Tuning a nanobody against a HicB family protein

The starting design is a nanobody of 115 residues, modelled against a HicB family protein from Frankiaceae, or possibly one domain of it. Every structure and every effect on binding described here is a computed prediction, not a measurement.

Target sequence: MSASPGVAGTARLISMERAARLTAVVTHEGDWYVARALEVEVTSQGASVEESLANLREALELYFEDQPFPVTAADGPIVAPLDIRLSA

Starting nanobody: QVQLQESGGGLVQPGGSLRLSCAASGSILSIYEVGWYRQPPGKQREWVATILKSGRTSYADSVKGRFAISRDNAKNTVYLQMNDLKPEDTAVYYCNAFRRGSISWGQGTQVTVSS

Predicted complex (target, then binder):
């Protein structure tokens, strides 16, 4: 009896869900909000901060549907404010 | 690699309706989001509505209840149904499409709401 460790199902059966962490930056644009991921070039919008993030989350999930999500080390990007001097 | 063409703009009286179309061609299979934006005279371009590949829709507060975004996958076209139009809706309307690695924009269609 030979055991075949092959994929008995199909490659499209990737229904196991797990959490993954990405970093978003939200900016206030006129009367709406834009949410952008830092790790990949994905952007969405909303009428509130919360809506823009919810839309970005779904856009990211759709973005990764047909490509693998790389598992990375725990450290994400560092976001920091900077104070600079400008000429008058 | 994605080409977008808006159509359906025109002159309409206040309270009237128009339906805009955004037809897509080229490498469309990886599009995950389509949006409508508008640029009023003398103002910056502003977001109007979004439809995700899943069918989820979102709207700017100024158009909620009056505008509806939808799509027809067989025709590769996204629509913006605009009802109860007001003079402040006067703008050039643009669609865009988000795909892996790029954002594509159409050339715009003029909507004028005037008595």
């Amino acid at each position: 009896m030979s055991a075949s460790p092959g994929v008995a199902g199909t490659a499209r059966l990737i229904s196991m869900e797990r959490a993954a962490r990405l970093t978003a930056v939200v900016t206030h644009e006129g009367d709406w909000y834009v949410a952008r991921a830092l790790e990949v070039e994905v952007t969405s919008q909303g009428a509130s901060v919360e809506e823009s993030l919810a839309n970005l989350r779904e856009a990211l999930e759709l973005y990764f549907e047909d490509q693998p999500f790389p598992v990375t080390a725990a450290d994400g990007p560092i976001v920091a404010p900077l104070d600079i001097r400008l000429s008058a | 690699q994605v080409q977008l063409q808006e159509s359906g703009g025109g002159l309409v009286q206040p309270g009237g309706s128009l339906r805009l179309s955004c037809a897509a061609s080229g490498s469309i299979l990886s599009i995950y989001e389509v949006g409508w934006y508008r640029q009023p005279p003398g103002k910056q371009r502003e977001w109007v509505a979004t439809i995700l590949k899943s069918g989820r829709t979102s709207y700017a507060d100024s158009v909620k209840g009056r505008f509806a975004i939808s799509r027809d996958n067989a025709k590769n076209t996204v629509y913006l149904q605009m009802n109860d139009l007001k003079p402040e809706d006067t703008a050039v309307y643009y669609c865009n499409a988000f795909r892996r690695g790029s954002i594509s924009w159409g050339q715009g269609t003029q909507v004028t709401v005037s008595s």

Numbering runs sequentially along each chain, without an antibody numbering scheme. Target residues are labelled as such, and all others are the nanobody's.

The nanobody lies across a helix and neighbouring strands. CDR2 follows the helix, touching target Asn55, Glu58 and Leu62. In CDR1, Tyr32 rests against target Val42, Ala59 and Tyr63, while Glu33 hydrogen-bonds to target Ser44. Framework residues Tyr37, Glu46 and Trp47 cover the strands around target Trp32, Gln45 and Gly46, and Arg100 in CDR3 reaches target Tyr63. Each step mutates the best design so far and is compared with it.

Q: Thr50 hydrogen-bonds to target Gln45, and Arg100 leans on target Tyr63. Is predicted binding preserved with Thr50 to Val and Arg100 to Lys?

A: No, it's reduced, and the variant has no reliable placement on the target. Valine lacks threonine's hydroxyl, a plausible cost, though this step cannot separate the mutations.

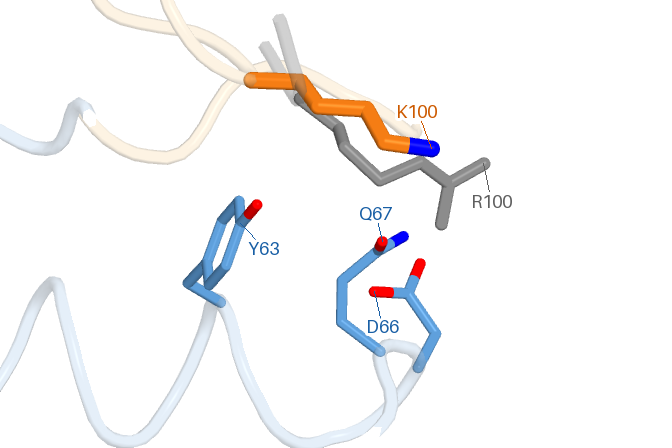
Arg100 to Lys near target Tyr63, Asp66 and Gln67, with the old side chain gray, the new one orange and target residues blue. The close-ups each come from a single predicted structure, whose polar contacts are dashed; only those that persist from model to model count as bonds in the text.

Q: Tyr32 sits against target Val42, Ala59 and Tyr63, while Ser54 hydrogen-bonds to target Glu58 and touches target Leu62. Suppose Tyr32 to Gly and Ser54 to Gly were present. Would this be a poorer binder?

A: Yes, a poorer one is predicted, with an uncertain pose. Glycine removes both side chains and can loosen loops, and either effect could contribute.

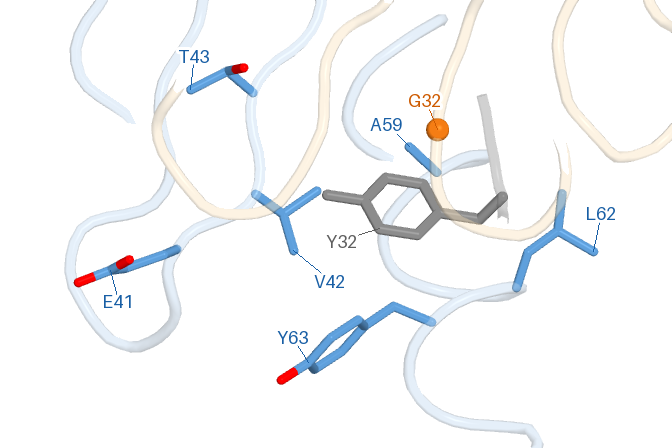
Tyr32 to Gly near target Val42, Ala59 and Tyr63.

Q: Lys53 lies against target Leu62. What is your best estimate: does Lys53 to Ser strengthen, weaken or preserve binding?

A: It weakens binding, by this estimate, and no convincing complex emerges. Serine may be too short to cover the leucine as lysine's carbon chain does.

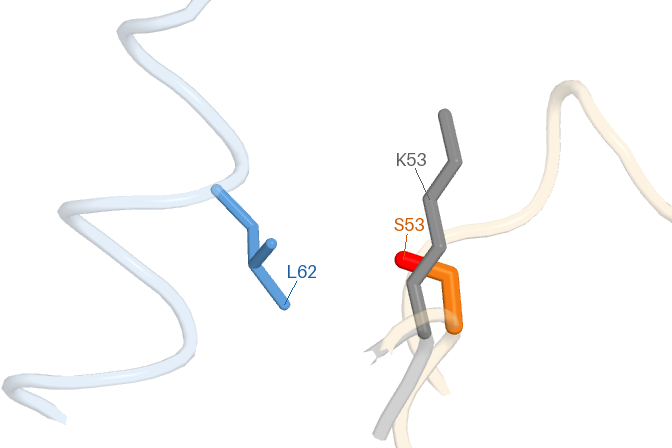
Lys53 to Ser beside target Leu62.

Q: Ser102, in CDR3, has no lasting contact with the target. If Ser102 to Gly were the only difference, would binding remain the same?

A: No, it is predicted to increase, and the mutation is kept. Gly102 doesn't touch the target either, but Ser58 gains a hydrogen bond to target Glu51. Any effect is probably indirect, perhaps through the loop's flexibility.

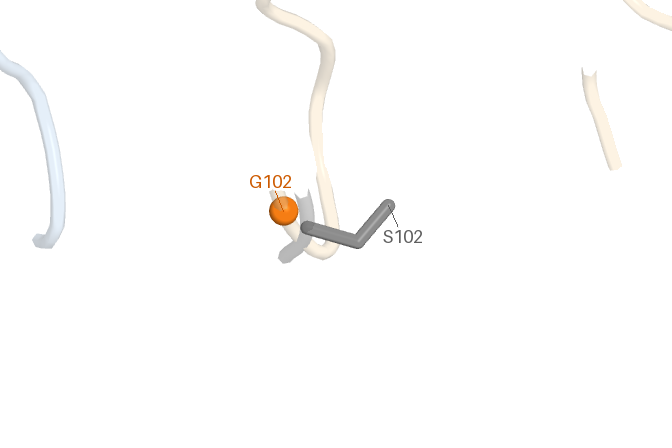
Ser102 to Gly, with no target residue close enough to draw.

Q: Thr50 hydrogen-bonds to target Gln45, and Phe98 in CDR3 rests on target Thr43. Do Thr50 to Ser and Phe98 to Asn push affinity up or down?

A: Up, in the prediction, and both carry forward. Ser50 keeps the bond to target Gln45, Asn98 only grazes target Thr43, and Ser58 loses its bond to target Glu51. Smaller polar residues may fit these strands more easily, but neither mutation can take the credit alone.

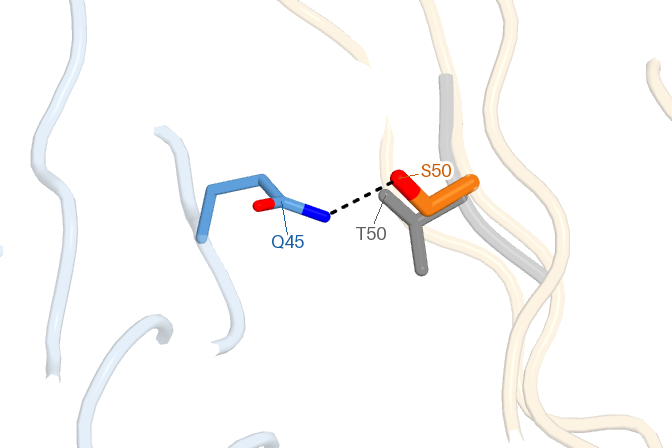
Thr50 to Ser beside target Gln45.

Q: Arg56, in CDR2, lies along target Glu58 and forms a salt bridge with it. Is predicted binding preserved in the Arg56 to Tyr variant?

A: No, it's greatly reduced, and the pose becomes unreliable. Tyrosine offers bulk but no positive charge, so the missing salt bridge is a likely cause.

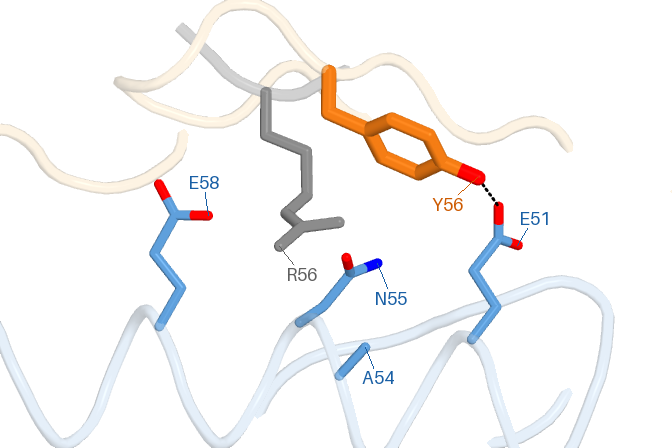
Arg56 to Tyr near target Glu51, Ala54, Asn55 and Glu58.

Q: Tyr32 covers target Val42, Ala59 and Tyr63, and Glu33 now hydrogen-bonds to target Ser44 and Gln45. Would Tyr32 to Met with Glu33 to Thr make a poorer binder?

A: Yes, a much poorer one is expected, with no clear docking position. Methionine lacks the flat ring, and threonine probably cannot reach glutamate's partners. Either could be responsible.

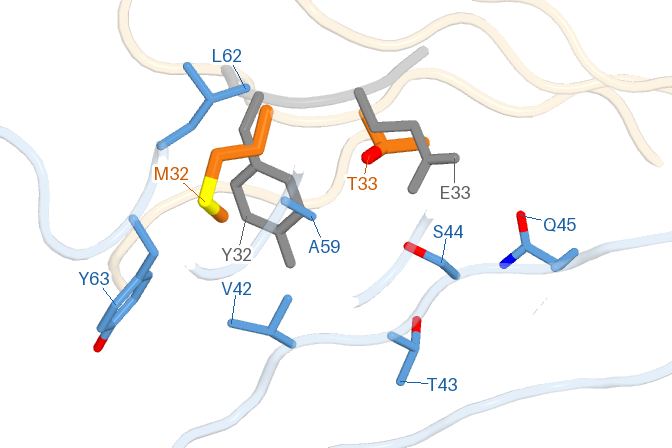
Tyr32 to Met and Glu33 to Thr near target Val42, Ser44, Gln45 and Tyr63.

Q: Arg56 pairs with target Glu58. Arg100 now touches target Tyr63 and Gln67, hydrogen-bonds to that tyrosine's backbone and forms a salt bridge with target Asp66. Do Arg56 to Gln and Arg100 to Met strengthen, weaken or preserve binding?

A: They weaken it sharply, by this estimate, leaving no dependable pose. Both replacements are neutral, which probably leaves the target's acidic groups without partners.

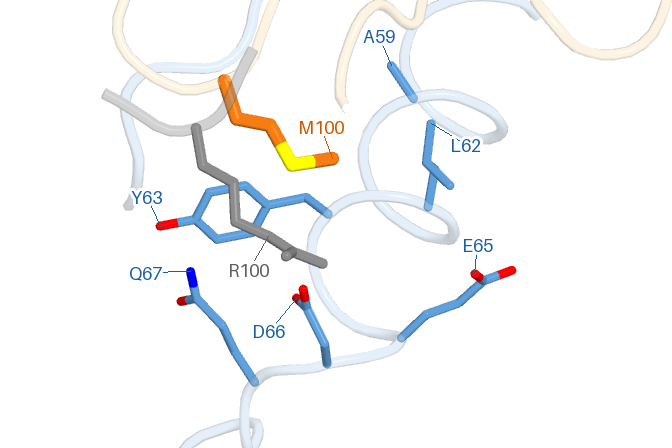
Arg100 to Met near target Tyr63, Asp66 and Gln67.

Q: Ser50 bonds to target Gln45, and Arg100 engages target Tyr63, Asp66 and Gln67. If Ser50 to Thr and Arg100 to Leu were the only differences, would binding remain the same?

A: No, it is predicted to fall steeply, and the placement is uncertain. Threonine made the bond at position 50 in the starting design, so suspicion falls more on leucine, which cannot pair with target Asp66.

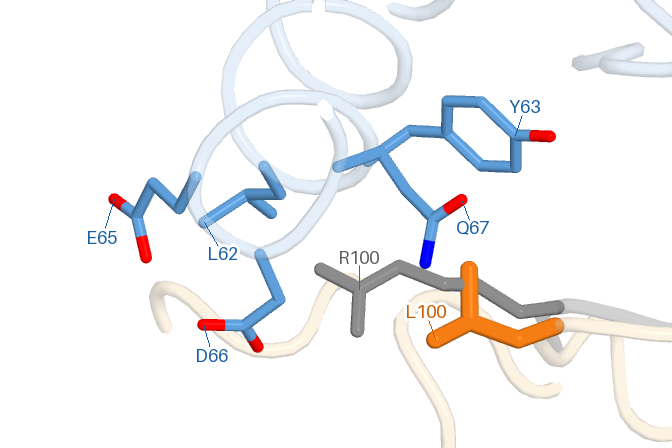
Arg100 to Leu near target Tyr63, Asp66 and Gln67.

Q: Tyr32 contacts target Val42, Ala59 and Tyr63, and Ser54 hydrogen-bonds to target Glu58. Which way do Tyr32 to Leu and Ser54 to Ala push affinity?

A: Far down, as modelled. Leu32 touches target Leu62 and Tyr63 instead, Ala54 hardly reaches target Glu58, and Ser50 loses its bond to target Gln45. Altered packing and lost hydrogen bonds may both contribute.

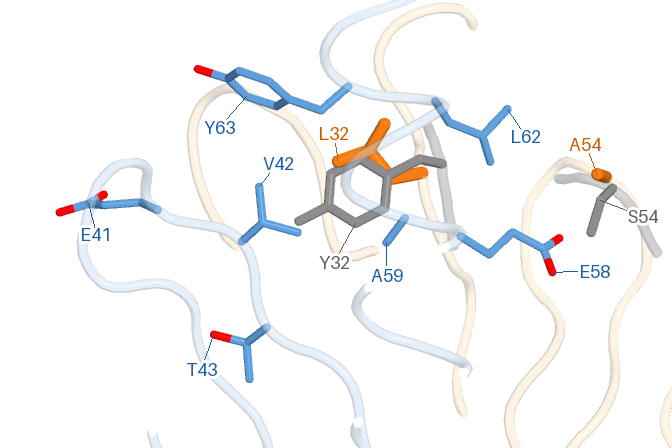
Tyr32 to Leu and Ser54 to Ala near target Val42, Glu58, Leu62 and Tyr63.

Q: With Tyr32 still against target Val42, Ala59 and Tyr63, is predicted binding preserved by Tyr32 to Leu alone?

A: No, it's reduced. Leucine again touches target Leu62 and Tyr63, and Ser50 again loses its bond, although Asn98 gains one to target Thr43. The ring seems to fill this patch better. The larger drop in the previous step suggests that Ser54 matters too.

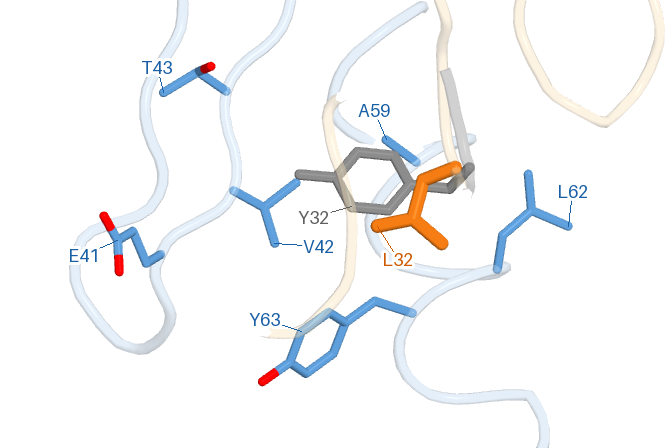
Tyr32 to Leu near target Val42, Ala59, Leu62 and Tyr63.

Q: Arg100 meets target Tyr63, Asp66 and Gln67. Suppose Arg100 to Lys were present by itself. Would this be a poorer binder?

A: No, it is predicted to be about as good as before, and arginine stays. Lysine keeps the packing on target Tyr63 and the salt bridge to target Asp66, so the other contacts look dispensable. This also points toward Thr50 to Val as the trouble in the first step, though the background differed.

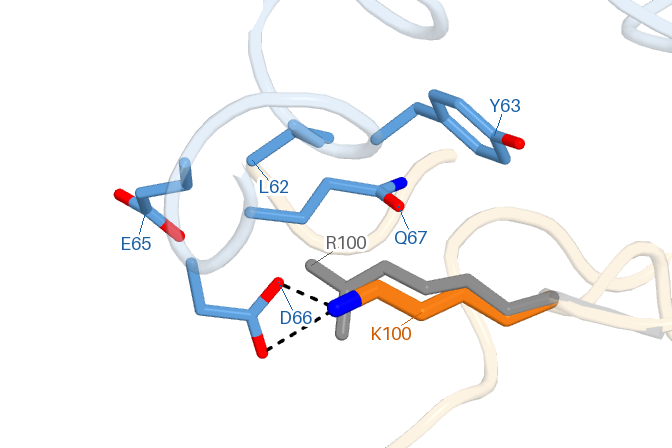
Arg100 to Lys near target Tyr63, Asp66 and Gln67.

Q: Glu33 bonds to target Ser44 and Gln45, and Arg100 engages target Tyr63, Asp66 and Gln67. By your estimate, do Glu33 to Thr and Arg100 to Ile strengthen, weaken or preserve binding?

A: They weaken it greatly, by this estimate, and no trustworthy pose results. Short, branched side chains probably cannot reproduce either set of polar contacts, though their shares of the loss are unknown.

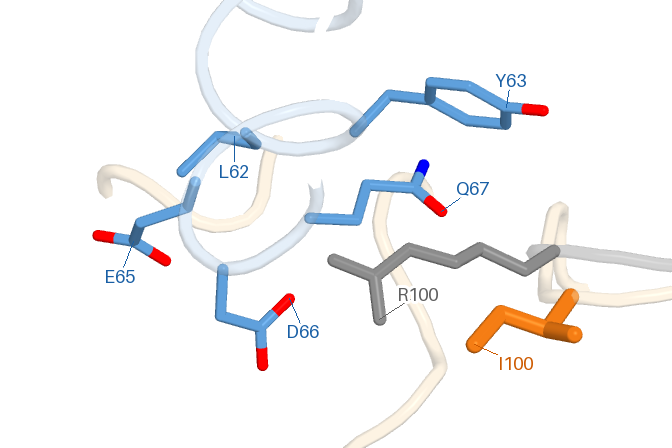
Arg100 to Ile, laid onto the earlier design's pose, near target Tyr63, Asp66 and Gln67.

Q: Neither Leu29 in CDR1 nor Arg99 in CDR3 touches the target consistently. If Leu29 to Ser and Arg99 to Lys were the only differences, would binding remain the same?

A: No, it is predicted to increase, and both join the best design so far. Neither new residue makes a lasting contact, but Trp47 now rests on target Ala47 as well. The nanobody may be seated a little differently, though the contacts don't explain how.

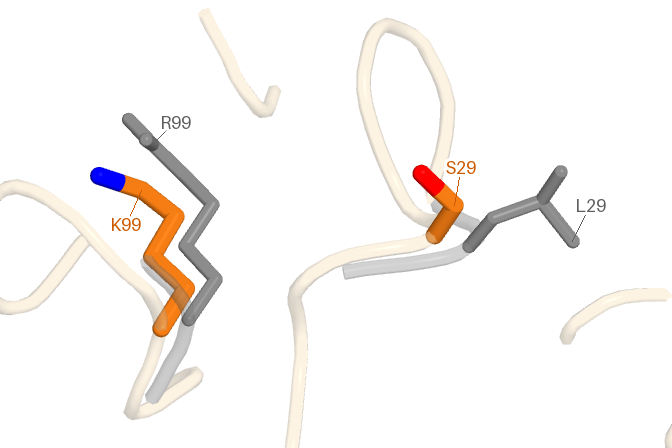
Leu29 to Ser and Arg99 to Lys, with no target residue near enough to show.

Q: Lys53 touches target Leu62, while Arg100 leans on target Tyr63 and pairs with target Asp66. Do Lys53 to Leu and Arg100 to Ile move affinity up or down?

A: Steeply down, in the prediction. Leu53 still touches target Leu62, and Ile100 meets target Tyr63 and Gln67, but the salt bridge is gone. Tyr32, Leu52 and Arg56 lose their packing on target Tyr63, Leu62 and Ala54, respectively. Hydrophobic contact seems a poor substitute for charge, though either mutation could be responsible.

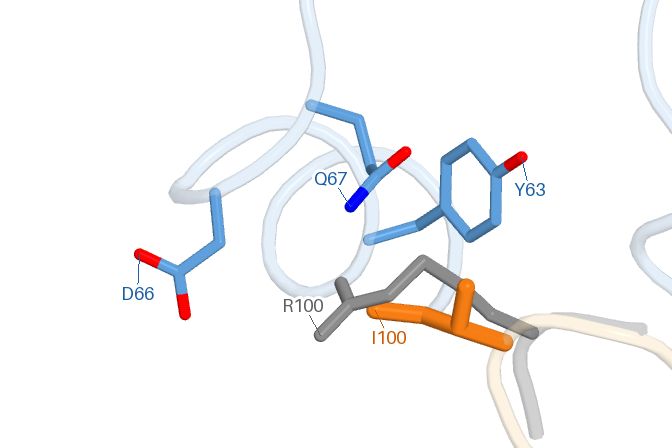
Arg100 to Ile near target Tyr63, Asp66 and Gln67.

Q: Ser58, in CDR2, hydrogen-bonds to target Asn55. Is predicted binding preserved with Ser58 to Ala?

A: No, it's greatly reduced. Alanine only brushes target Glu51 and Asn55. Glu33 also loses its bond to target Gln45, while Trp47 and Arg56 come away from target Ala47 and Ala54. That small hydroxyl apparently helps hold the wider interface in register.

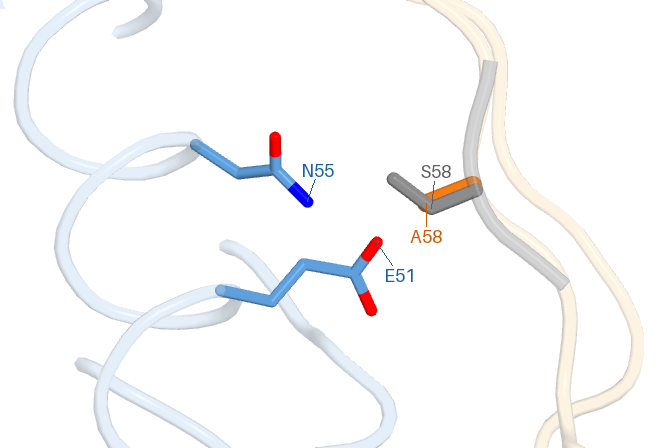
Ser58 to Ala near target Glu51 and Asn55.

Q: Ser50 bonds to target Gln45, and Ser58 to target Asn55. Would Ser50 to Gly with Ser58 to Thr make a poorer binder?

A: Yes, a poorer one is expected. Gly50 makes no lasting contact, and Thr58 scarcely meets target Glu51 and Asn55. Glu33, Trp47 and Leu52 lose contacts with target Gln45, Ala47 and Asn55, respectively. Threonine's hydroxyl may be badly placed for the bond, but the contacts don't show why this pair costs less than Ser58 to Ala.

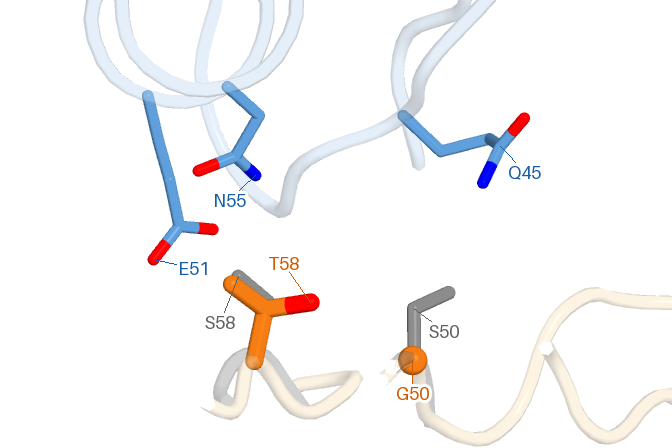
Ser58 to Thr and Ser50 to Gly near target Gln45, Glu51 and Asn55.

Q: Ser54 hydrogen-bonds to target Glu58, and Asn98 now to the backbone of target Thr43. Do Ser54 to Arg and Asn98 to Ser strengthen, weaken or preserve binding?

A: They weaken it severely, by this estimate. Arg54 touches target Leu62 and forms a salt bridge with target Glu65, while Ser98 loses contact. Tyr32 and Glu33 lose hydrogen bonds to target Thr43 and Gln45, and Arg56 leaves target Ala54. The new salt bridge apparently cannot repay these losses.

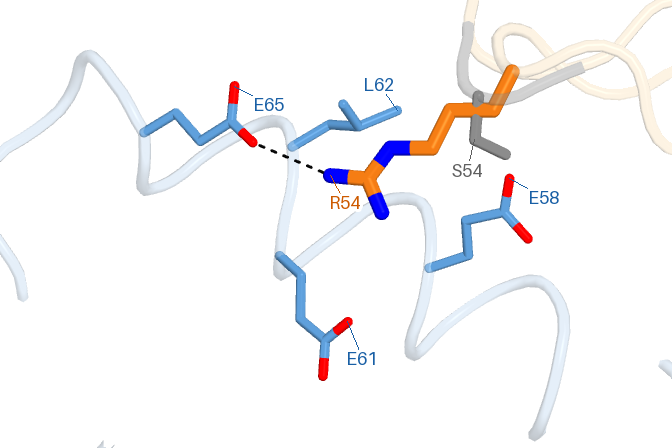
Ser54 to Arg near target Glu58, Leu62 and Glu65.

Q: Tyr32 covers target Val42, Ala59 and Tyr63 and bonds to the backbone of target Thr43, while Glu33 bonds to target Ser44 and Gln45. With only Tyr32 to Leu and Glu33 to Ser, would binding remain the same?

A: No, it is predicted to drop sharply. Leu32 touches target Val42, Leu62 and Tyr63 without the backbone bond, and Ser33 makes no lasting contact. Ser58 gains a bond to target Glu51, but Trp47 and Leu52 lose packing. Leucine alone cost less in an earlier background, suggesting that Glu33 matters too.

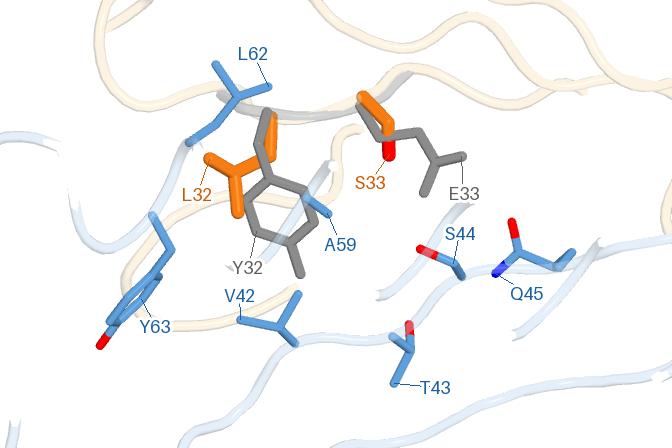
Tyr32 to Leu and Glu33 to Ser near target Val42, Thr43, Ser44, Gln45 and Tyr63.

The best design overall carries Leu29 to Ser, Thr50 to Ser, Phe98 to Asn, Arg99 to Lys and Ser102 to Gly. It is predicted to bind far better than the start, with a confidently modelled interface.

Final nanobody: QVQLQESGGGLVQPGGSLRLSCAASGSISSIYEVGWYRQPPGKQREWVASILKSGRTSYADSVKGRFAISRDNAKNTVYLQMNDLKPEDTAVYYCNANKRGGISWGQGTQVTVSS

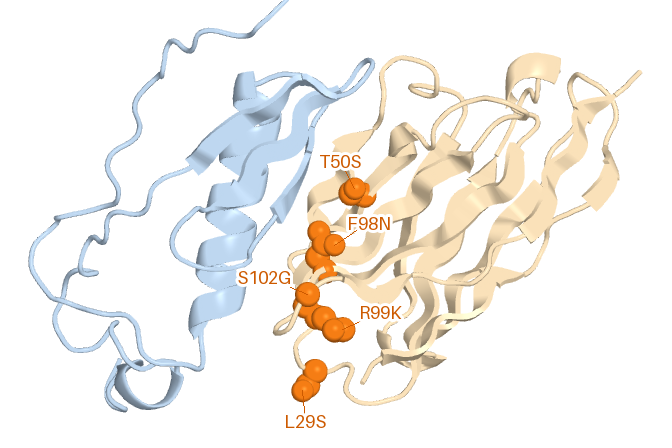
The final complex, with the target pale blue, the nanobody pale orange and side chains that differ from the start as orange spheres.

So what does this target want? Along its helix, the predictions favor Arg56 opposite target Glu58, with small hydroxyls at Ser54 and Ser58 bonding to target Glu58 and Asn55. Leu52 and the long side chain of Lys53 cover target Leu62. At position 100 they favor a positive charge, arginine or lysine, that can lie on target Tyr63 and reach target Asp66.

Between helix and strands, they favor the ring of Tyr32 against target Val42, Ala59 and Tyr63. The strands appear to want polar partners: Glu33 for target Ser44 and Gln45, Tyr37 and Ser50 for target Gln45, and Asn98 for the backbone of target Thr43. Glu46 and Trp47 pack against target Trp32, though these framework positions go untested.

The predictions argue against neutralizing positions 56 or 100, replacing Tyr32 with a nonaromatic residue, shortening Glu33 or Lys53, or disturbing the serines at 50, 54 and 58, although several of these lessons rest on paired mutations. What they favor is keeping that network intact while making modest changes in and around it, including at loop positions that have no lasting contact with the target.